Scientist: A tyrosine offers its hydroxyl amid the leucines and methionines of this mostly helical site. The target is an HTH-type transcriptional regulator from Verrucomicrobiota, possibly just one domain of it.

The target sequence is: MPLCPTRLEMVEVTARLCQMLGMPRSAGQIYGLLYLSPHVLGLDEIAESLGISKASASTGTRQLLAWHAVRQVWKQGDRKDYFEAQTDLAEVLRSNYAGFFRPKLENSQRRVGSLLASLESDRKSGAVEREEYQLCKERLESLARLQNRVQKLLPLAENLL

The starting design, a 63-residue minibinder, is: IREFLQQAMRLLRKIRRRARIIIQYLKDQGGSELDKIIIKFLRRLIAQLDYHLEGLKEEERNL

Predicted starting complex, target first:
């Protein structure tokens, strides 16, 4: 069955919104399709409903999963992957913060700490000249202070969620 | 569709408000060089939020 006019309009609205955000238009189409879908959909159903290739449906669905905009749903007795939209946009934002931003900031902080330790080892072994050591240390410490300041501001940002 | 657009707009306005609160907090703390970097980022974020809010309003008008 072809999509009703309302669902077609939703697909186009979300496609345009994703395009404005610099995100793939096809991911927006898939999200809009799922947003107003009364049932979970598999990749074949997504591709058929939108008139896009199965490869495009797979790529866009994976991107939506990574953004926590879509959930994978398992049906008992069925090996196919099914998908549904997360319709609470505040939850999409919160999941991206928890699943992507915080871990990346924490990993970056650990890497800067490791670089400072490595720089100190290079100083002790004589592998770095005094002026180069001073420059590297100053820049790494400045980066560490910025990361720490951002970390301390996170509770204020988290009150949005 | 209207409810989706309204939810999106409410979320963006809430984020914008929090960004403004954080900017004011940082300015009240004396505005260190690190804080100035963060303020610049938040102002850019607010500009993008305003742009997207206008886009959402236009989508709602065209319903």
């Amino acid at each position: 069955m072809p999509l009703c006019p309302t669902r077609l309009e939703m697909v186009e609205v979300t496609a345009r919104l994703c395009q404005m955000l610099g995100m793939p238009r096809s991911a927006g189409q898939i999200y809009g399709l799922l947003y107003l879908s009364p049932h979970v959909l598999g990749l074949d159903e997504i591709a058929e409903s939108l008139g896009i290739s199965k490869a495009s449906a797979s790529t866009g669905t994976r991107q939506l999963l990574a953004w926590h905009a879509v959930r994978q749903v398992w049906k008992q007795g069925d090996r196919k992957d099914y998908f549904e939209a997360q319709t609470d946009l505040a939850e999409v934002l919160r999941s991206n913060y928890a699943g992507f931003f915080r871990p990346k900031l924490e990993n970056s902080q650990r890497r800067v700490g490791s670089l400072l330790a490595s720089l100190e080892s290079d100083r002790k072994s004589g592998a770095v000249e005094r002026e180069e050591y001073q420059l590297c240390k100053e820049r790494l410490e400045s980066l560490a202070r910025l990361q720490n300041r951002v970390q301390k501001l996170l509770p204020l940002a988290e009150n949005l969620l | 569709i209207r409810e989706f657009l309204q939810q999106a707009m409410r979320l963006l306005r809430k984020i914008r408000r929090r960004a403004r609160i954080i900017i004011q907090y940082l300015k009240d703390q004396g505005g260190s060089e690190l804080d100035k970097i963060i303020i610049k980022f938040l102002r850019r974020l607010i500009a993008q939020l305003d742009y997207h809010l206008e886009g959402l309003k236009e989508e709602e008008r065209n319903l």

Colleague: Every structure here, and every gain, loss or lack of change in binding, is a computational estimate, not a measurement.

Scientist: The first trial is p.Ile1Asp. The binder's Ile1 rests against target Thr6, Glu9 and Met10. Does the variant retain, exceed or fall short of the starting design's binding?

Colleague: It is predicted to fall short, and no reliable pose emerges. Aspartate probably sacrifices nonpolar contact while bringing negative charge near Glu9.

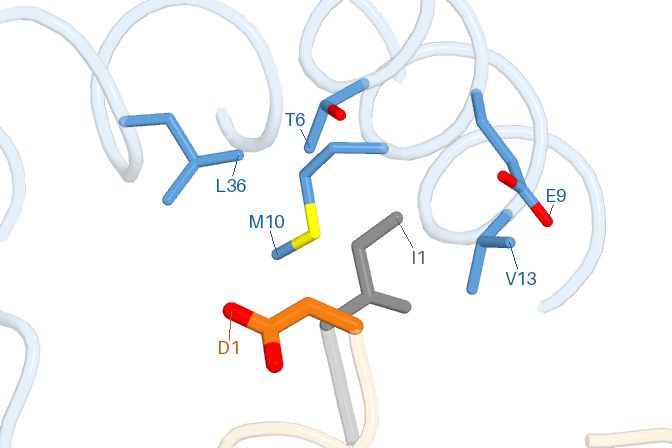
The p.Ile1Asp variant is overlaid on the earlier pose, with the old side chain gray, the new one orange, and target residues including Thr6, Glu9 and Met10 blue. The close-ups each come from a single predicted structure, whose polar contacts are dashed; some don't hold up in repeat predictions, and the text doesn't count them.

Scientist: In the binder's second helix, Asp35 forms a salt bridge with target Arg149. What's the verdict on p.Asp35Ser?

Colleague: Unfavourable, with weaker predicted binding. The variant's placement is uncertain, but neutral serine cannot preserve the charge pairing, which likely explains the loss.

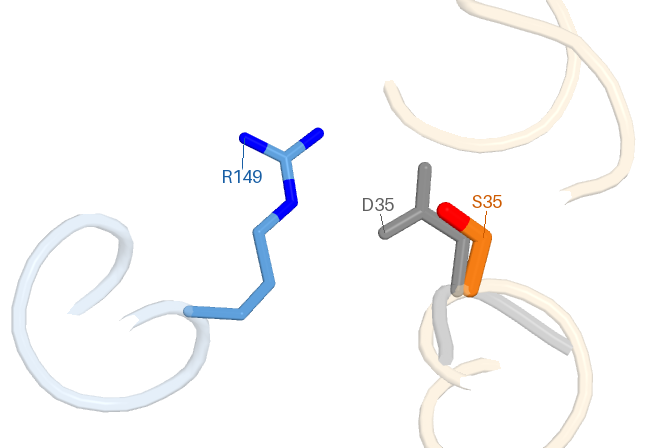
The p.Asp35Ser variant is overlaid on the earlier pose beside target Arg149.

Scientist: Ala8, in the binder's first helix, only grazes target Leu89. Would p.Ala8Gln bind better or worse?

Colleague: Worse, by prediction, with no dependable arrangement of the complex. Glutamine may be too large or polar for that space.

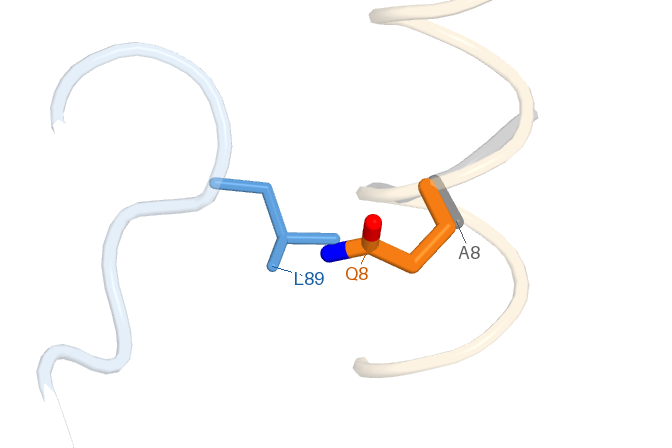
The p.Ala8Gln variant is overlaid on the earlier pose beside target Leu89.

Scientist: With p.Glu59Leu, the binder changes a residue salt-bridged to target Arg16. Does it retain, exceed or fall short of the working design's binding?

Colleague: It retains it in the model, and Glu59 stays. Leucine lies against Arg16, while binder Leu5 gains target Val13 and binder Leu56 loses target Leu17. The new packing may offset what is lost.

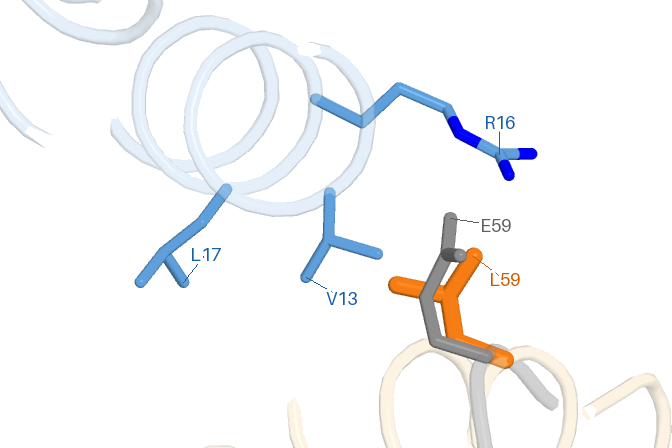
The p.Glu59Leu substitution appears with target Val13, Arg16 and Leu17.

Scientist: What's the verdict on p.Phe4Ser + p.Lys14Leu? Binder Phe4 nestles among target Met10, Thr14, Leu17, Tyr31, Tyr35 and Leu89, and binder Lys14 touches target Leu160.

Colleague: Unfavourable: computed binding weakens, and the pose is unresolved. Removing an aromatic ring from that hydrophobic pocket is a plausible cause, though the trial cannot separate the substitutions.

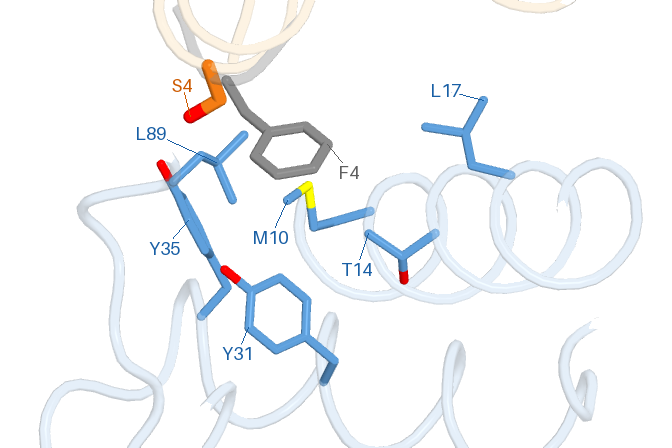
The p.Phe4Ser substitution is overlaid on the earlier pose among target residues including Met10, Tyr31, Tyr35 and Leu89.

Scientist: Binder Gln7 hydrogen-bonds to target Tyr35 and the backbone of Thr87 and Leu89, also leaning on Asp88 and Leu89. Would p.Gln7Thr bind better or worse?

Colleague: Worse is the prediction, without a trustworthy pose. Threonine can form hydrogen bonds, but is probably too short to span those partners.

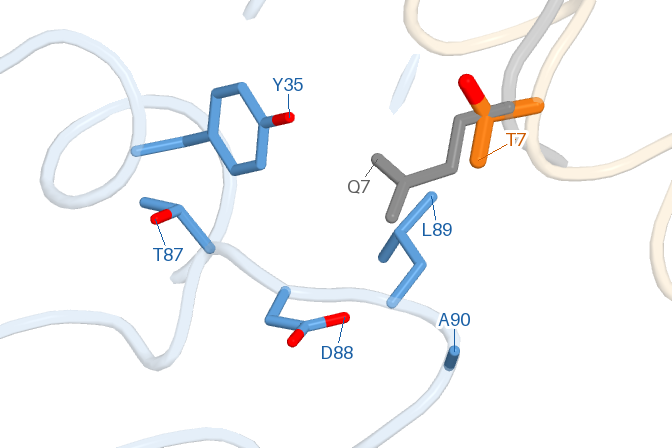
The p.Gln7Thr substitution appears with target Tyr35, Thr87, Asp88 and Leu89.

Scientist: Binder Arg18 lies against target Leu160. Does p.Arg18Lys match, beat or trail the working design?

Colleague: It matches it in predicted binding, so arginine stays. Lysine touches target Leu160 and Leu161 and hydrogen-bonds to the Ala157 backbone, while binder Ile15 loses Leu160. These changes may roughly cancel.

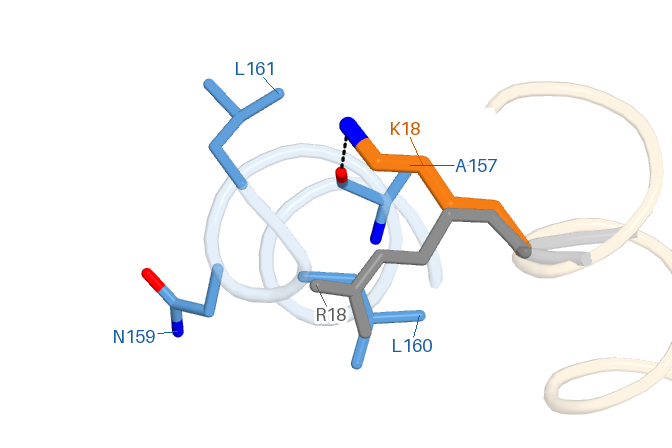
The p.Arg18Lys substitution appears with target Ala157, Leu160 and Leu161.

Scientist: And the verdict on p.Lys14Thr, at the binder lysine touching target Leu160?

Colleague: Neutral, with predicted binding about unchanged, although the pose is too uncertain to explain why. Lys14 remains.

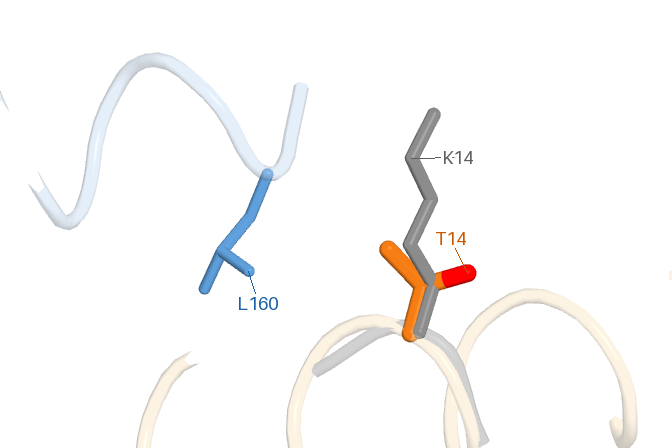
The p.Lys14Thr substitution is shown beside target Leu160.

Scientist: Would p.Ile1Val + p.Leu34Pro bind better or worse? Binder Ile1 meets target Thr6, Glu9 and Met10, while binder Leu34 meets target Arg145 and Leu146.

Colleague: Far better, by prediction, and both substitutions enter the working design. Val1 contacts target Met10 and Val13, and Pro34 adds target Arg149 to leucine's partners. Binder Leu63 gains target Glu9, while binder Tyr25 loses target Leu156. Valine stays nonpolar, unlike aspartate, and rigid proline may suit this early part of the second helix, but neither can be credited alone.

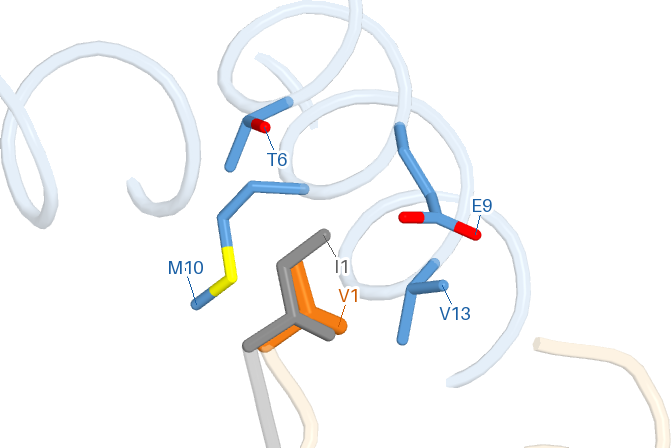
The p.Ile1Val substitution appears with target Thr6, Glu9, Met10 and Val13.

Scientist: Next, p.Pro34Met replaces that proline against target Arg145, Leu146 and Arg149. Does binding hold, rise or fall?

Colleague: It falls in the model, so proline stays. Methionine keeps Arg145 and Leu146 but misses Arg149, as leucine does. That suggests a compact ring fits here better than a longer hydrophobic chain.

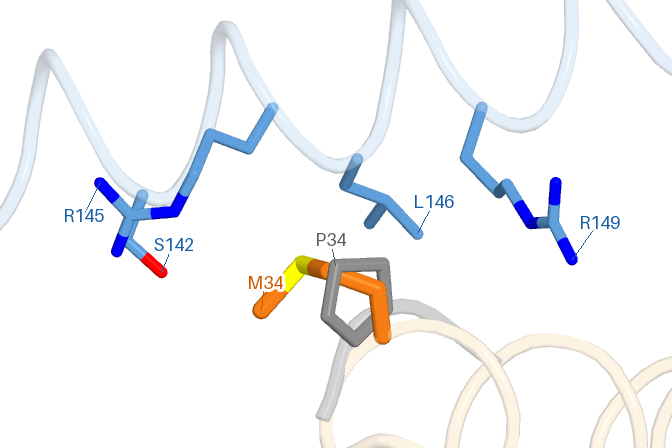
The p.Pro34Met substitution appears with target Arg145, Leu146 and Arg149.

Scientist: Binder Gly55 hardly reaches target Met20. What's the verdict on p.Gly55Gln?

Colleague: Neutral: computed binding is much the same, and glycine is kept. Glutamine does settle against Met20, but that contact brings no evident benefit.

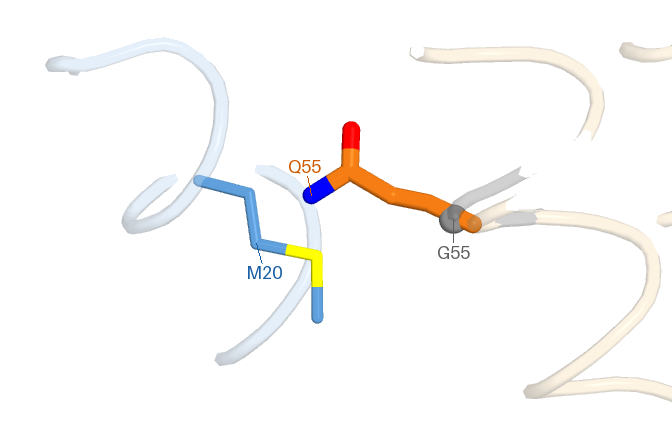
The p.Gly55Gln substitution is shown beside target Met20.

Scientist: Binder Lys14 now only brushes target Leu160. Would p.Lys14Arg bind better or worse?

Colleague: Neither; the prediction is about the same, so lysine stays. Arginine skims target Ala90 and Leu160, probably just exchanging one loosely engaged positive side chain for another.

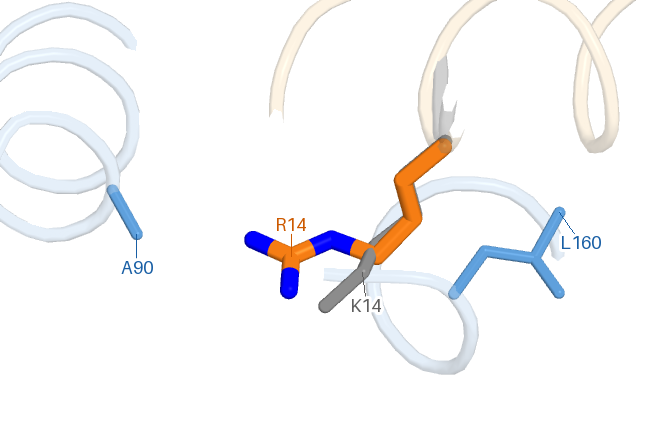
The p.Lys14Arg substitution appears with target Ala90 and Leu160.

Scientist: In the working design, His52 contacts target Leu21. Does p.His52Trp retain, exceed or fall short of that design's binding?

Colleague: It is predicted to exceed it, and is carried forward. Tryptophan covers both Met20 and Leu21 of the target. Its larger, more hydrophobic ring system likely suits this nonpolar patch better than histidine's small polar ring.

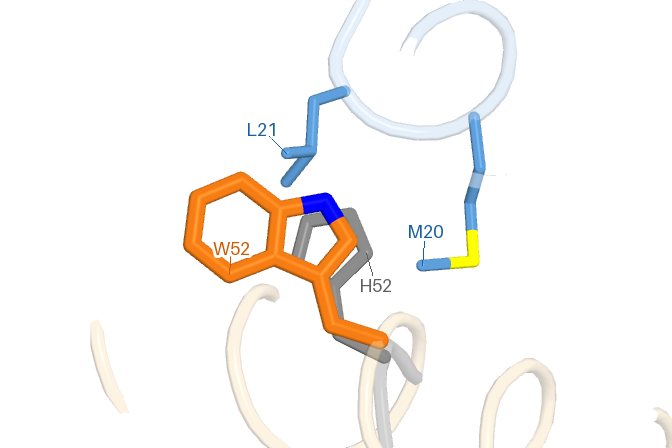
The p.His52Trp substitution appears with target Met20 and Leu21.

Scientist: What's the verdict on p.Ile37Leu, where the binder's isoleucine rests on target Leu146?

Colleague: Neutral for modelled binding, and Ile37 remains. Leucine reaches the same partner, suggesting that either branching pattern serves.

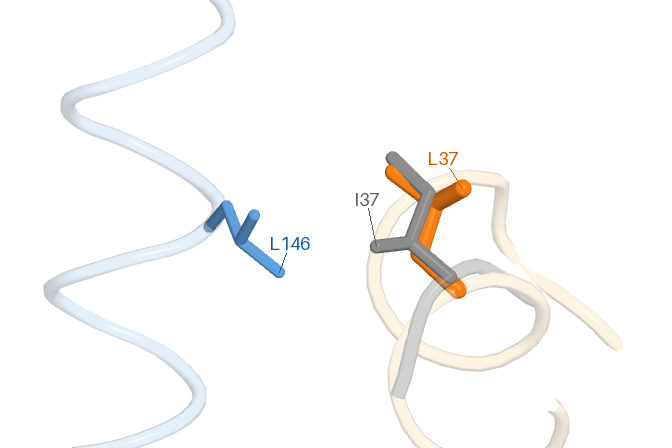
The p.Ile37Leu substitution is shown beside target Leu146.

Scientist: Binder Lys27 has no consistent contact with the target. Would p.Lys27Glu bind better or worse?

Colleague: Neither, according to the prediction, so it isn't adopted. Glutamate finds no lasting partner either, which probably explains why reversing the charge matters so little.

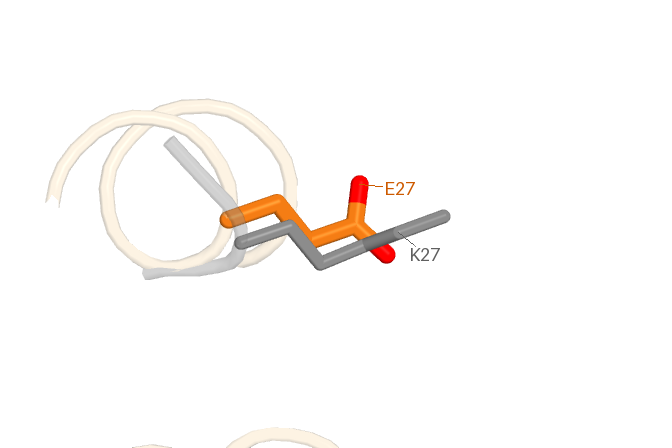
The p.Lys27Glu substitution is shown with no target residue near enough to draw.

Scientist: Binder Leu11 sits against target Leu89 and Ala90. Does p.Leu11Ile match, beat or trail the working design?

Colleague: It matches it in computed binding, and leucine stays. Isoleucine keeps both partners, presumably because it offers similar nonpolar bulk.

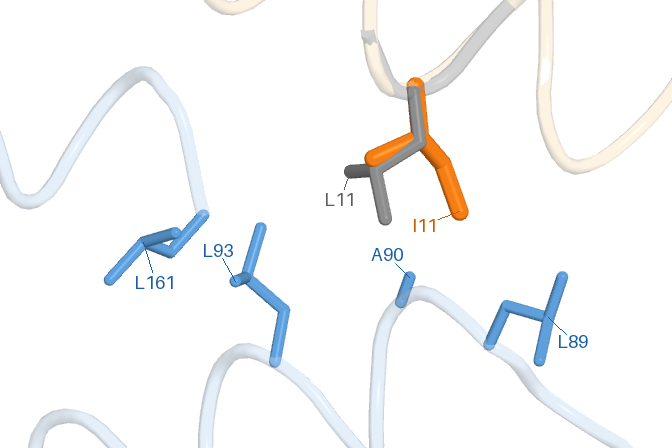
The p.Leu11Ile substitution appears with target Leu89, Ala90 and Leu93.

Scientist: What's the verdict on p.Arg18Ala, at the binder arginine lying against target Leu160?

Colleague: Favourable: predicted binding improves, and alanine joins the working design. It touches target Leu160 and Leu161, and binder Ile21 now reaches Leu160. Lysine also reaches Leu161 without a gain, so the benefit may come from removing a long, charged chain beside these leucines, or from alanine's preference for helices.

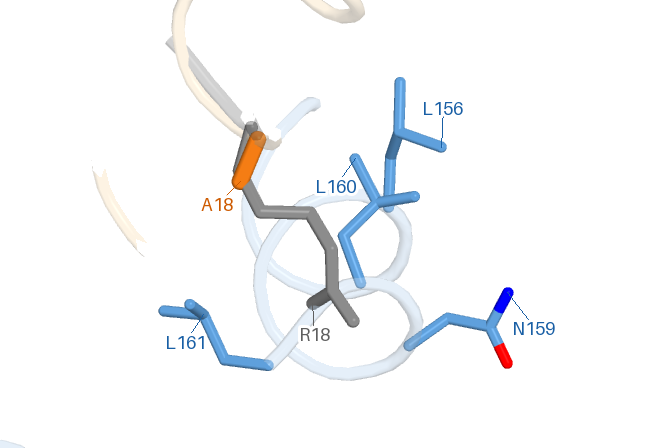
The p.Arg18Ala substitution appears with target Leu156, Leu160 and Leu161.

Scientist: Which design comes out best overall?

Colleague: The one carrying p.Ile1Val + p.Arg18Ala + p.Leu34Pro + p.His52Trp. It is predicted to bind far better than the start, with a confidently modelled interface.

Its sequence is: VREFLQQAMRLLRKIRRAARIIIQYLKDQGGSEPDKIIIKFLRRLIAQLDYWLEGLKEEERNL

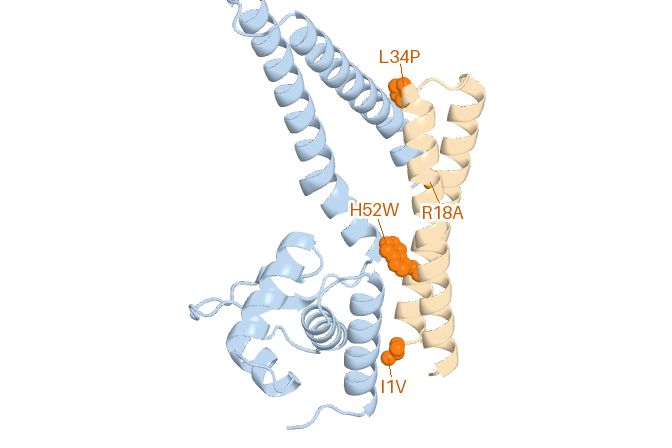
The whole final complex shows the target in pale blue and the binder in pale orange, with side chains that differ from the start as orange spheres.

Scientist: So what does this target want from a binder?

Colleague: The predictions favour a broad nonpolar face with a few well-placed polar groups. On the binder's first helix, that means aromatic Phe4 in the pocket by target Tyr31 and Tyr35, and Gln7 long enough to hydrogen-bond to Tyr35 and nearby backbone. Leucine or isoleucine serves at binder position 11, and alanine is favoured at 8 and 18. Binder Ile21, Ile22, Tyr25, Leu26 and Ile38 cover the target's leucine-rich stretch from Leu146 to Leu160, though no trial varies them.

On the second helix, the predictions favour compact Pro34 and acidic Asp35 by target Arg149, a branched hydrophobic residue at 37, and large, aromatic Trp52 over target Met20 and Leu21. Valine at binder position 1 is supported only together with Pro34. The single substitutions at binder positions 14, 27, 55 and 59 change little, so an added contact need not help, and salt bridges are not equally valuable.

The predictions argue against aspartate at binder position 1, a shorter side chain at 7, glutamine at 8, methionine at 34, losing the charge at 35 and, probably, removing the ring at 4.